An arginine on one helix of this Bacillota N-acetyltransferase stood out in the starting complex, where both helices of a 74-residue minibinder met it with acidic side chains. All structures and binding effects here were inferred by computation, not observed.

Target: MIRKIKAEDKEIYIKMAHDFYRMPAVDHPVPDSYLEKTFEECLKSDTYAELFILEWEGKIAGYGLIAKTFSQEAGGMVYWLEELYILEEYRSKGLGSEYFRYMEEHKEEGVTRFRLEVEKENERAWKLYKRQGYDWLEYDQMIKEFC

Starting binder: MSDDNVPPEDLNALERILDVLDERVDELERRREETGSGAAREAYSEEIAELRAIADEIDVILERNGRLPYILLR

Folding the sequences together gives this model.
């Protein structure tokens, strides 16, 4: 089951997100204070980002994070599927495909595009996304940090 | 859900079958895009749908055995 966050989810979300950012495949870990900031923002508002809890038989099994942008190229709201983390003991329950299905079925009116990031080397992942209807967006990304 | 554990070599074989299915769908999509025949385009679409249905069944098995990468990583 997929649901929106509640205030009491904070501690377990922080733990799961902390573990997510410490996985070997994650190149850019963040301070724990960023995780708290994200939770408080999503608890306060769903305008810029939204957090979801994945449950299995009434127990918290994972989380999902999306960011939201308006895009002229997409002609509407875009969901960035930023993070999906499933606790190891729940990874064989079909929760991943349930999450992707939930996002499509419950997307807000005016959403015209989903985006996600995947490395070309992660062939299992991008082939799965391709089978789910995703295609490559052929731009490289650049960043500039402030503070 | 079956009580049988799927052996790792069988999961590896299913992953190879997915690779073959993905390659075939890619080729059929290319042929569909290139053809000027409405009847041919419809036939390609039907075959693509059939292959995707098989791939979806394999994806269910793989997910149930911890093989699908639904953890969104960079």
């Amino acid at each position: 089951m997929i649901r929106k966050i509640k205030a009491e989810d904070k501690e377990i979300y922080i733990k799961m997100a902390h573990d997510f950012y410490r996985m070997p495949a994650v190149d850019h870990p963040v301070p724990d204070s960023y995780l708290e900031k994200t939770f408080e923002e999503c608890l306060k508002s769903d305008t810029y980002a939204e957090l979801f809890i994945l449950e299995w038989e009434g127990k918290i099994a994972g989380y999902g994070l999306i960011a939201k942008t308006f895009s002229q190229e997409a002609g509407g709201m875009v969901y960035w599927l930023e993070e999906l983390y499933i606790l190891e003991e729940y990874r064989s329950k079909g929760l991943g495909s349930e999450y992707f299905r939930y996002m499509e079925e419950h997307k807000e009116e005016g959403v015209t595009r989903f985006r996600l990031e995947v490395e070309k080397e992660n062939e299992r992942a991008w082939k799965l996304y391709k089978r789910q209807g995703y295609d490559w967006l052929e731009y490289d990304q650049m960043i500039k940090e402030f503070c | 859900m079956s009580d049988d554990n799927v052996p790792p070599e069988d999961l590896n074989a299913l992953e190879r079958i997915l690779d073959v299915l993905d390659e075939r769908v890619d080729e059929l999509e290319r042929r569909r895009e290139e053809t000027g025949s409405g009847a041919a385009r419809e036939a390609y679409s039907e075959e693509i749908a059939e292959l995707r249905a098989i791939a979806d069944e394999i994806d269910v098995i793989l997910e149930r055995n911890g093989r699908l990468p639904y953890i969104l990583l960079r």

That arginine, target R131, formed salt bridges with binder D22 and D59. The binder's tail lay across a more hydrophobic region around target L84, F100 and L128. Each variant was built from the baseline, meaning the best design so far.

### Variant 1: position 69

Changing P to N at position 69 gave a stronger predicted binder, which became the baseline. The proline had rested against target R124, A125 and L128, whereas asparagine only grazed L128. Binder R52 gained a hydrogen bond to the target K130 backbone, but other contacts disappeared, leaving the improvement without a clear explanation.

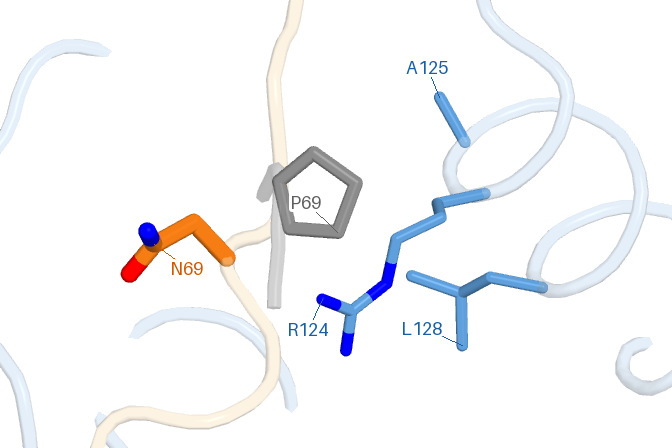
P to N at position 69, old side chain gray and new orange, with target R124, A125 and L128 in blue. Only one of the repeated predictions is pictured each time, with dashes for its possible hydrogen bonds; the text follows the consensus of the predictions, so the two can differ.

### Variant 2: positions 18, 22, 56

L to F at position 18, D to E at 22 and D to E at 56 left the modelled hold far looser. The original residues had engaged target R131 and Q132. The variant could not be placed reliably, so crowding by the larger side chains was only a possibility.

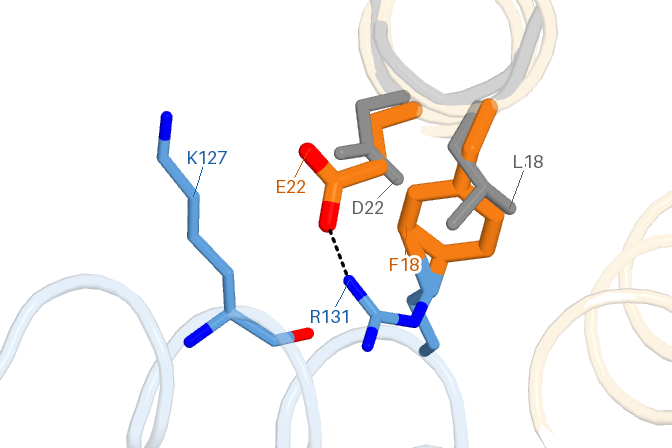
D to E at position 22 and L to F at 18, with target K127 and R131.

### Variant 3: positions 70, 71, 74

Y to R at position 70, I to F at 71 and R to A at 74 gave reason to expect much weaker binding. No dependable complex emerged. Binder Y70 had nestled against target F100 and L128, plausibly a poor setting for a charge, though that change was not isolated.

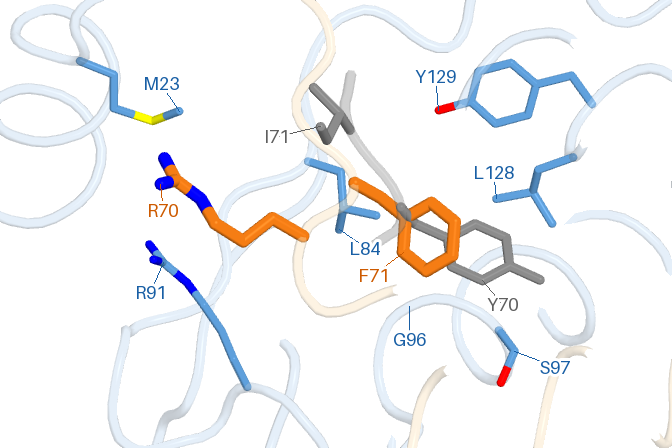
Y to R at position 70 and I to F at 71, overlaid on the earlier pose near target M23, S97 and L128.

### Variant 4: positions 52, 59, 66

R to E at position 52, D to E at 59 and G to Y at 66 made predicted binding far worse. Binder R52 and D59 had contacted target R131, while the glycine skimmed target S92. The new arrangement was too uncertain to show which change hurt.

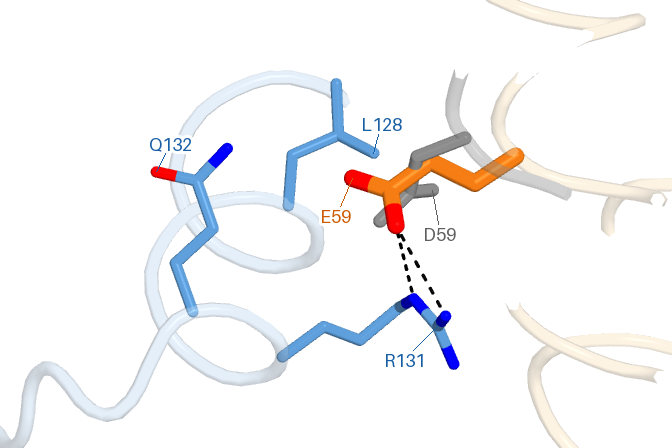
D to E at position 59, with target L128, R131 and Q132.

### Variant 5: positions 56, 68

The computed effect of D to F at position 56 and L to I at 68 was strongly positive, and both were kept. Position 56 traded a hydrogen bond to target Q132 for packing against it and S97, while 68 stayed on target L128. Binder E63 and Y70 also gained hydrogen bonds. The ring may have seated the helix better, but neither change was tested alone.

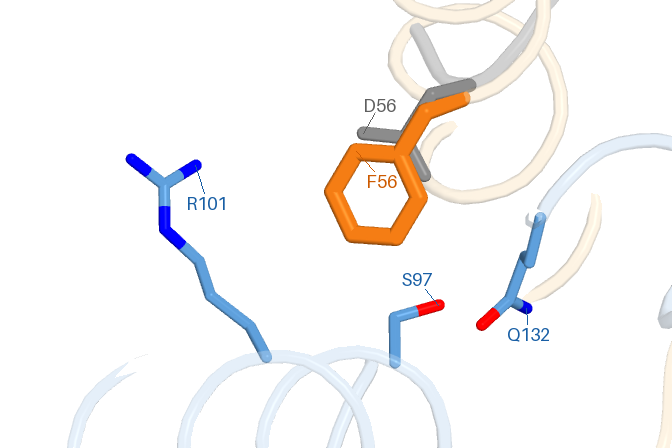
D to F at position 56, with target S97, R101 and Q132.

### Variant 6: positions 52, 74

The variant with R to Q at both positions 52 and 74 was predicted to be about as strong as the baseline, which stayed. Binder Q52 kept touching target R131 and hydrogen-bonded to the K130 backbone. Position 74 lost its salt bridges to target E82 and E83, suggesting they were dispensable or compensated.

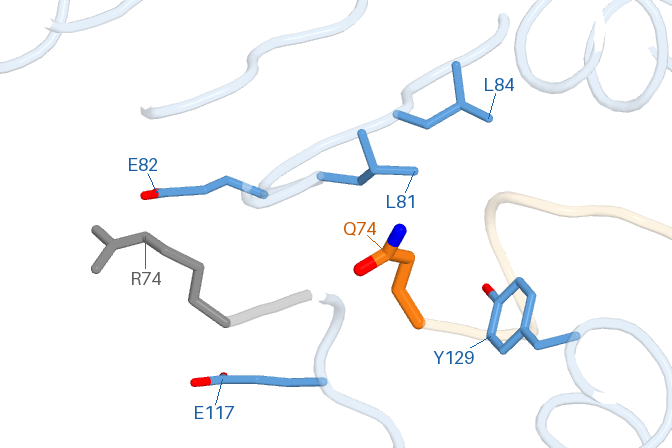
R to Q at position 74 near target E82 and E117, with the old binder overlaid on the new pose.

### Variant 7: positions 59, 63, 74

D to E at position 59, E to D at 63 and R to E at 74 greatly loosened the predicted hold. Binder E59 still paired with target R131, but the shorter D63 lost hydrogen bonds to the backbone of target L95 and G96. Binder E74 gave up arginine's salt bridges and sat near the similarly charged target E117. Lost reach and repulsion may both have contributed.

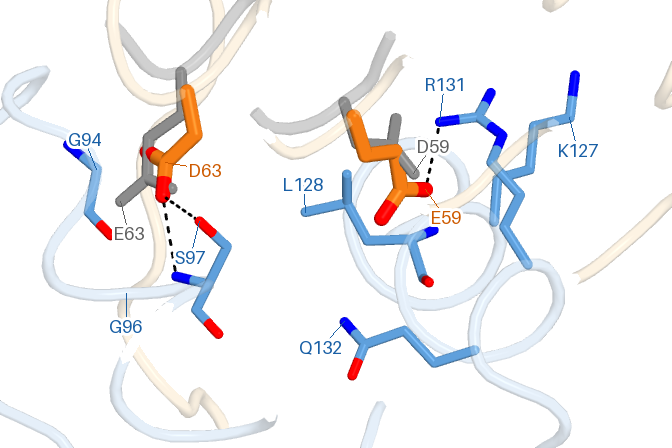
E to D at position 63 and D to E at 59, with target G96, S97 and R131.

### Variant 8: positions 71, 73, 74

I to R at position 71, L to P at 73 and R to Q at 74 gave reason to expect stronger binding, and all entered the baseline. Binder R71 kept target M23, added F20 and bonded through its backbone to Y129. Position 73 moved from target F20 and A25 to E117. Binder Q74 exchanged salt bridges for hydrogen bonds with target N122 and Y129. The gain probably reflected the tail resettling as a whole.

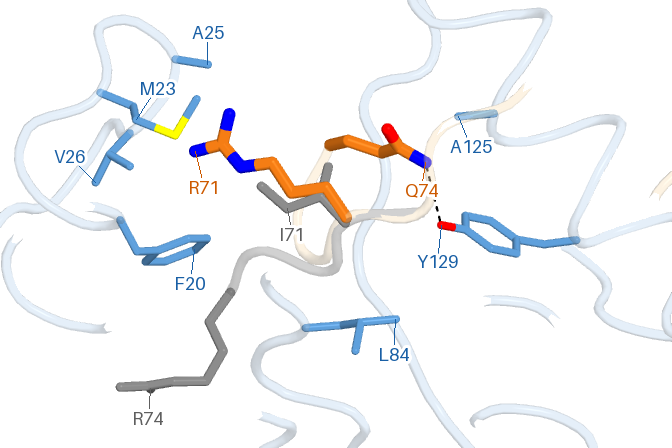
R to Q at position 74 and I to R at 71 near target F20, M23 and Y129, with the old binder overlaid on the new pose.

### Variant 9: position 52

R to Q at position 52 made the design bind no differently in the model and was not kept. Glutamine removed a positive charge near target K130 and bonded to its backbone, but binder D26 lost its salt bridge to that lysine, perhaps cancelling any benefit.

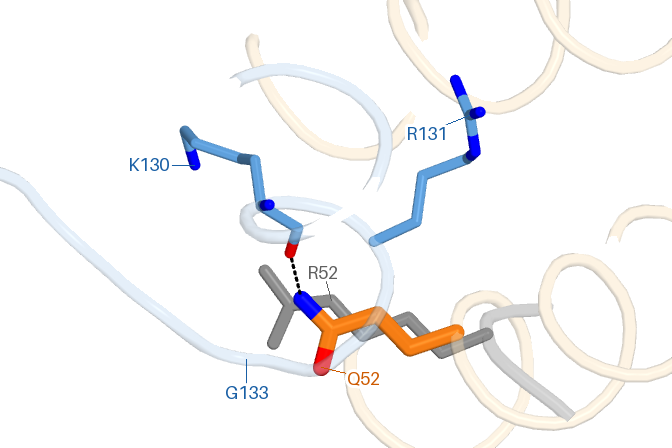
R to Q at position 52, with target K130, R131 and G133.

### Variant 10: positions 2, 64

The predicted effect of S to D at position 2 and R to L at 64 was neutral, so the baseline stood. Position 2 had no lasting target contact either way, and leucine leaned on target K93 as arginine had.

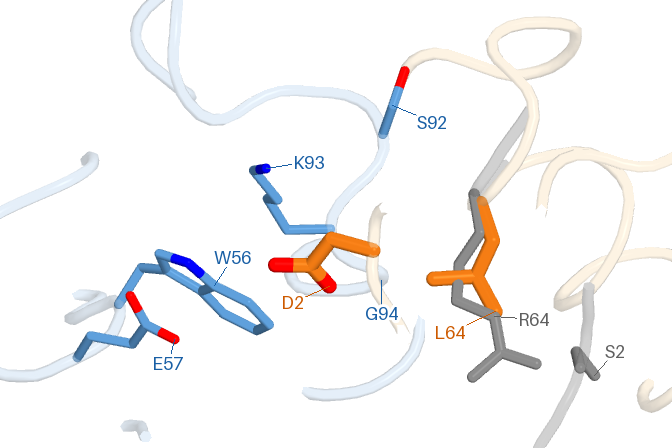
R to L at position 64 and S to D at 2, with target W56, E57 and K93.

### Variant 11: positions 29, 56

E to D at position 29 with F to R at 56 gave a predicted binder neither stronger nor weaker, and was set aside. The shorter acid lost its salt bridge to target K130. Binder R56 left target S97 and R101 but kept Q132 and bonded to the R131 backbone, suggesting that an aromatic ring was not essential here.

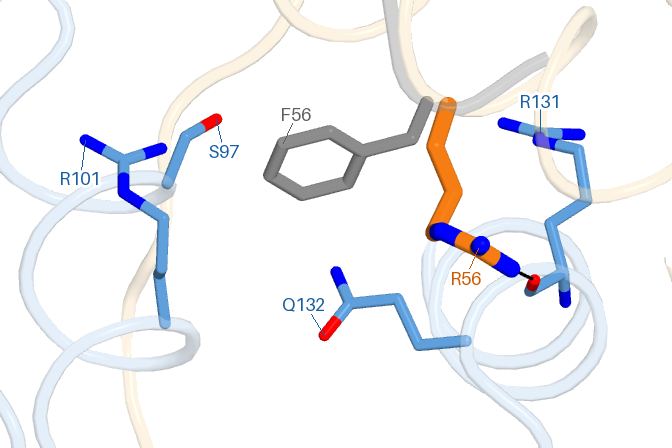
F to R at position 56, with target S97, R101, R131 and Q132.

### Variant 12: position 64

R to L at position 64, alone, left the modelled hold about as it was and was not adopted. Both side chains lay against target K93, so this contact apparently needed no charge.

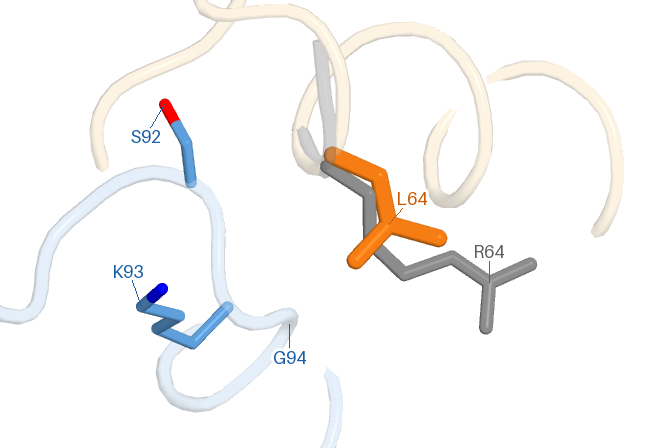
R to L at position 64, with target S92, K93 and G94.

### Variant 13: positions 15, 29, 70

E to T at position 15, E to K at 29 and Y to L at 70 gave reason to expect far weaker binding. Position 15 lost its salt bridge to target R124, and 29 switched partners from target K130 to D135. Leucine, smaller and lacking a hydroxyl, lost tyrosine's packing with target L84, F100 and Y129 and its hydrogen bonds to S97 and Q132. That looked costly, although the charge changes could have shared the blame.

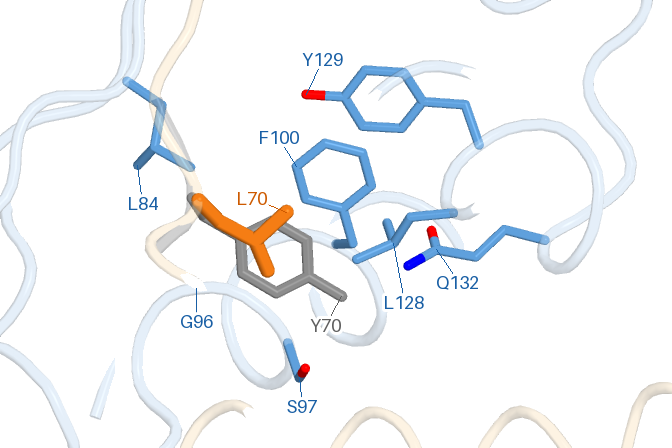
Y to L at position 70, with target L84, S97, F100, Y129 and Q132.

### Variant 14: positions 46, 57, 64

E to A at position 46, E to D at 57 and R to L at 64 made little difference to computed binding, and none was retained. Positions 46 and 57 stayed off the interface, and 64 again touched target K93.

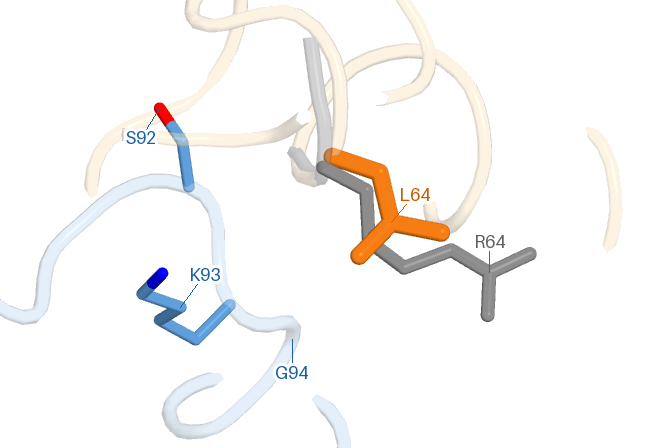
R to L at position 64, beside target S92, K93 and G94.

### Variant 15: positions 69, 72

The predicted effect of N to H at position 69 and L to H at 72 was negative. Position 69 loosened its contact with target R91. Binder H72 preserved the backbone bond to target L84 and added a bond to E117, but lost L81, F100 and Y129. A polar ring probably suited that hydrophobic pocket less well, though it was not tried separately.

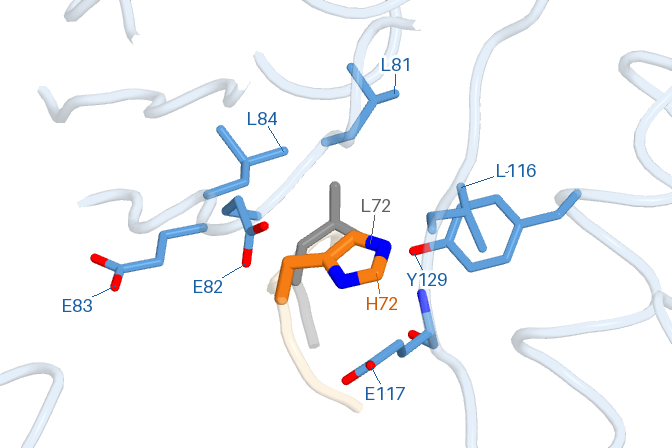
L to H at position 72, with target L81, L84, E117 and Y129.

### Variant 16: position 33

The variant with E to A at position 33 roughly matched the baseline in predicted strength and did not replace it. Neither residue steadily engaged the target.

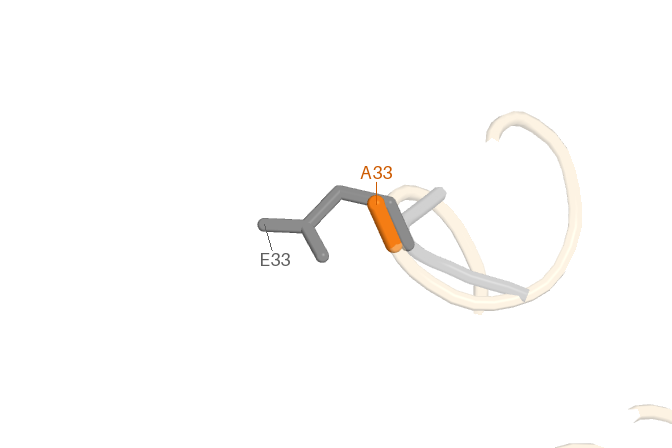
E to A at position 33, with no target residue near enough to draw.

### Variant 17: position 40

A to L at position 40 left the computed hold essentially unchanged and was not kept. The position remained outside the interface, and binder A55 lost contact with target R131 at no evident cost.

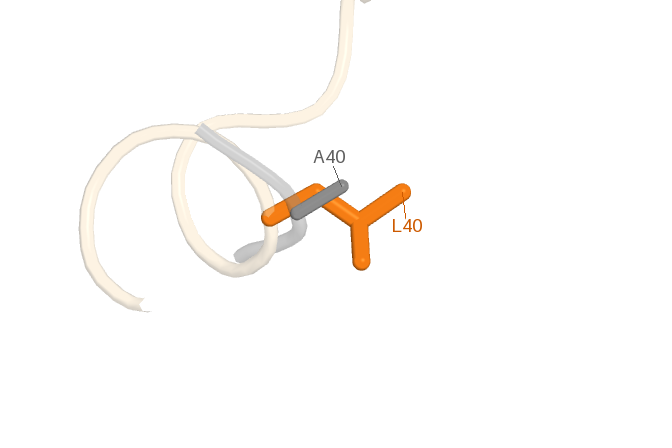
A to L at position 40, with no target residue within drawing range.

### What the predictions favored

Variant 8 was the best overall, with far better predicted binding than the start. It carried F56, I68, N69, R71, P73 and Q74.

Final binder: MSDDNVPPEDLNALERILDVLDERVDELERRREETGSGAAREAYSEEIAELRAIAFEIDVILERNGRINYRLPQ

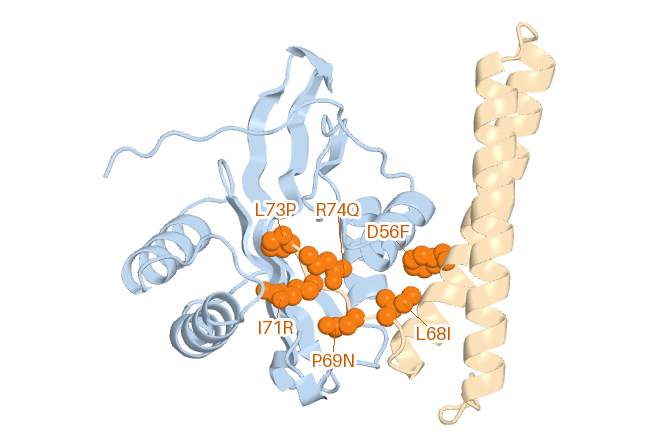
The final complex, target pale blue and binder pale orange, with side chains changed from the start as orange spheres.

The predictions favored a tail anchored by an aromatic, hydrogen-bonding Y70 and an aliphatic L72 among target L84, F100 and Y129. Around these, binder N69 helped, as did R71, P73 and Q74 together.

On the helices, they favored acids facing the target's basic residues: binder E15 at target R124, D22 and D59 at target R131, and, less critically, D26 and E29 at target K130. Position 63 appeared to need glutamate's reach to the backbone of target L95 through S97. A large side chain at 56 against target Q132 did well alongside binder I68, while positions 52 and 64 tolerated the substitutions tried.

The changes to avoid, all inferred from combined variants, were enlarging binder residues 18, 22 or 59 around target R131, shortening 63, replacing the tyrosine at 70, making 72 polar and placing an acid at 74.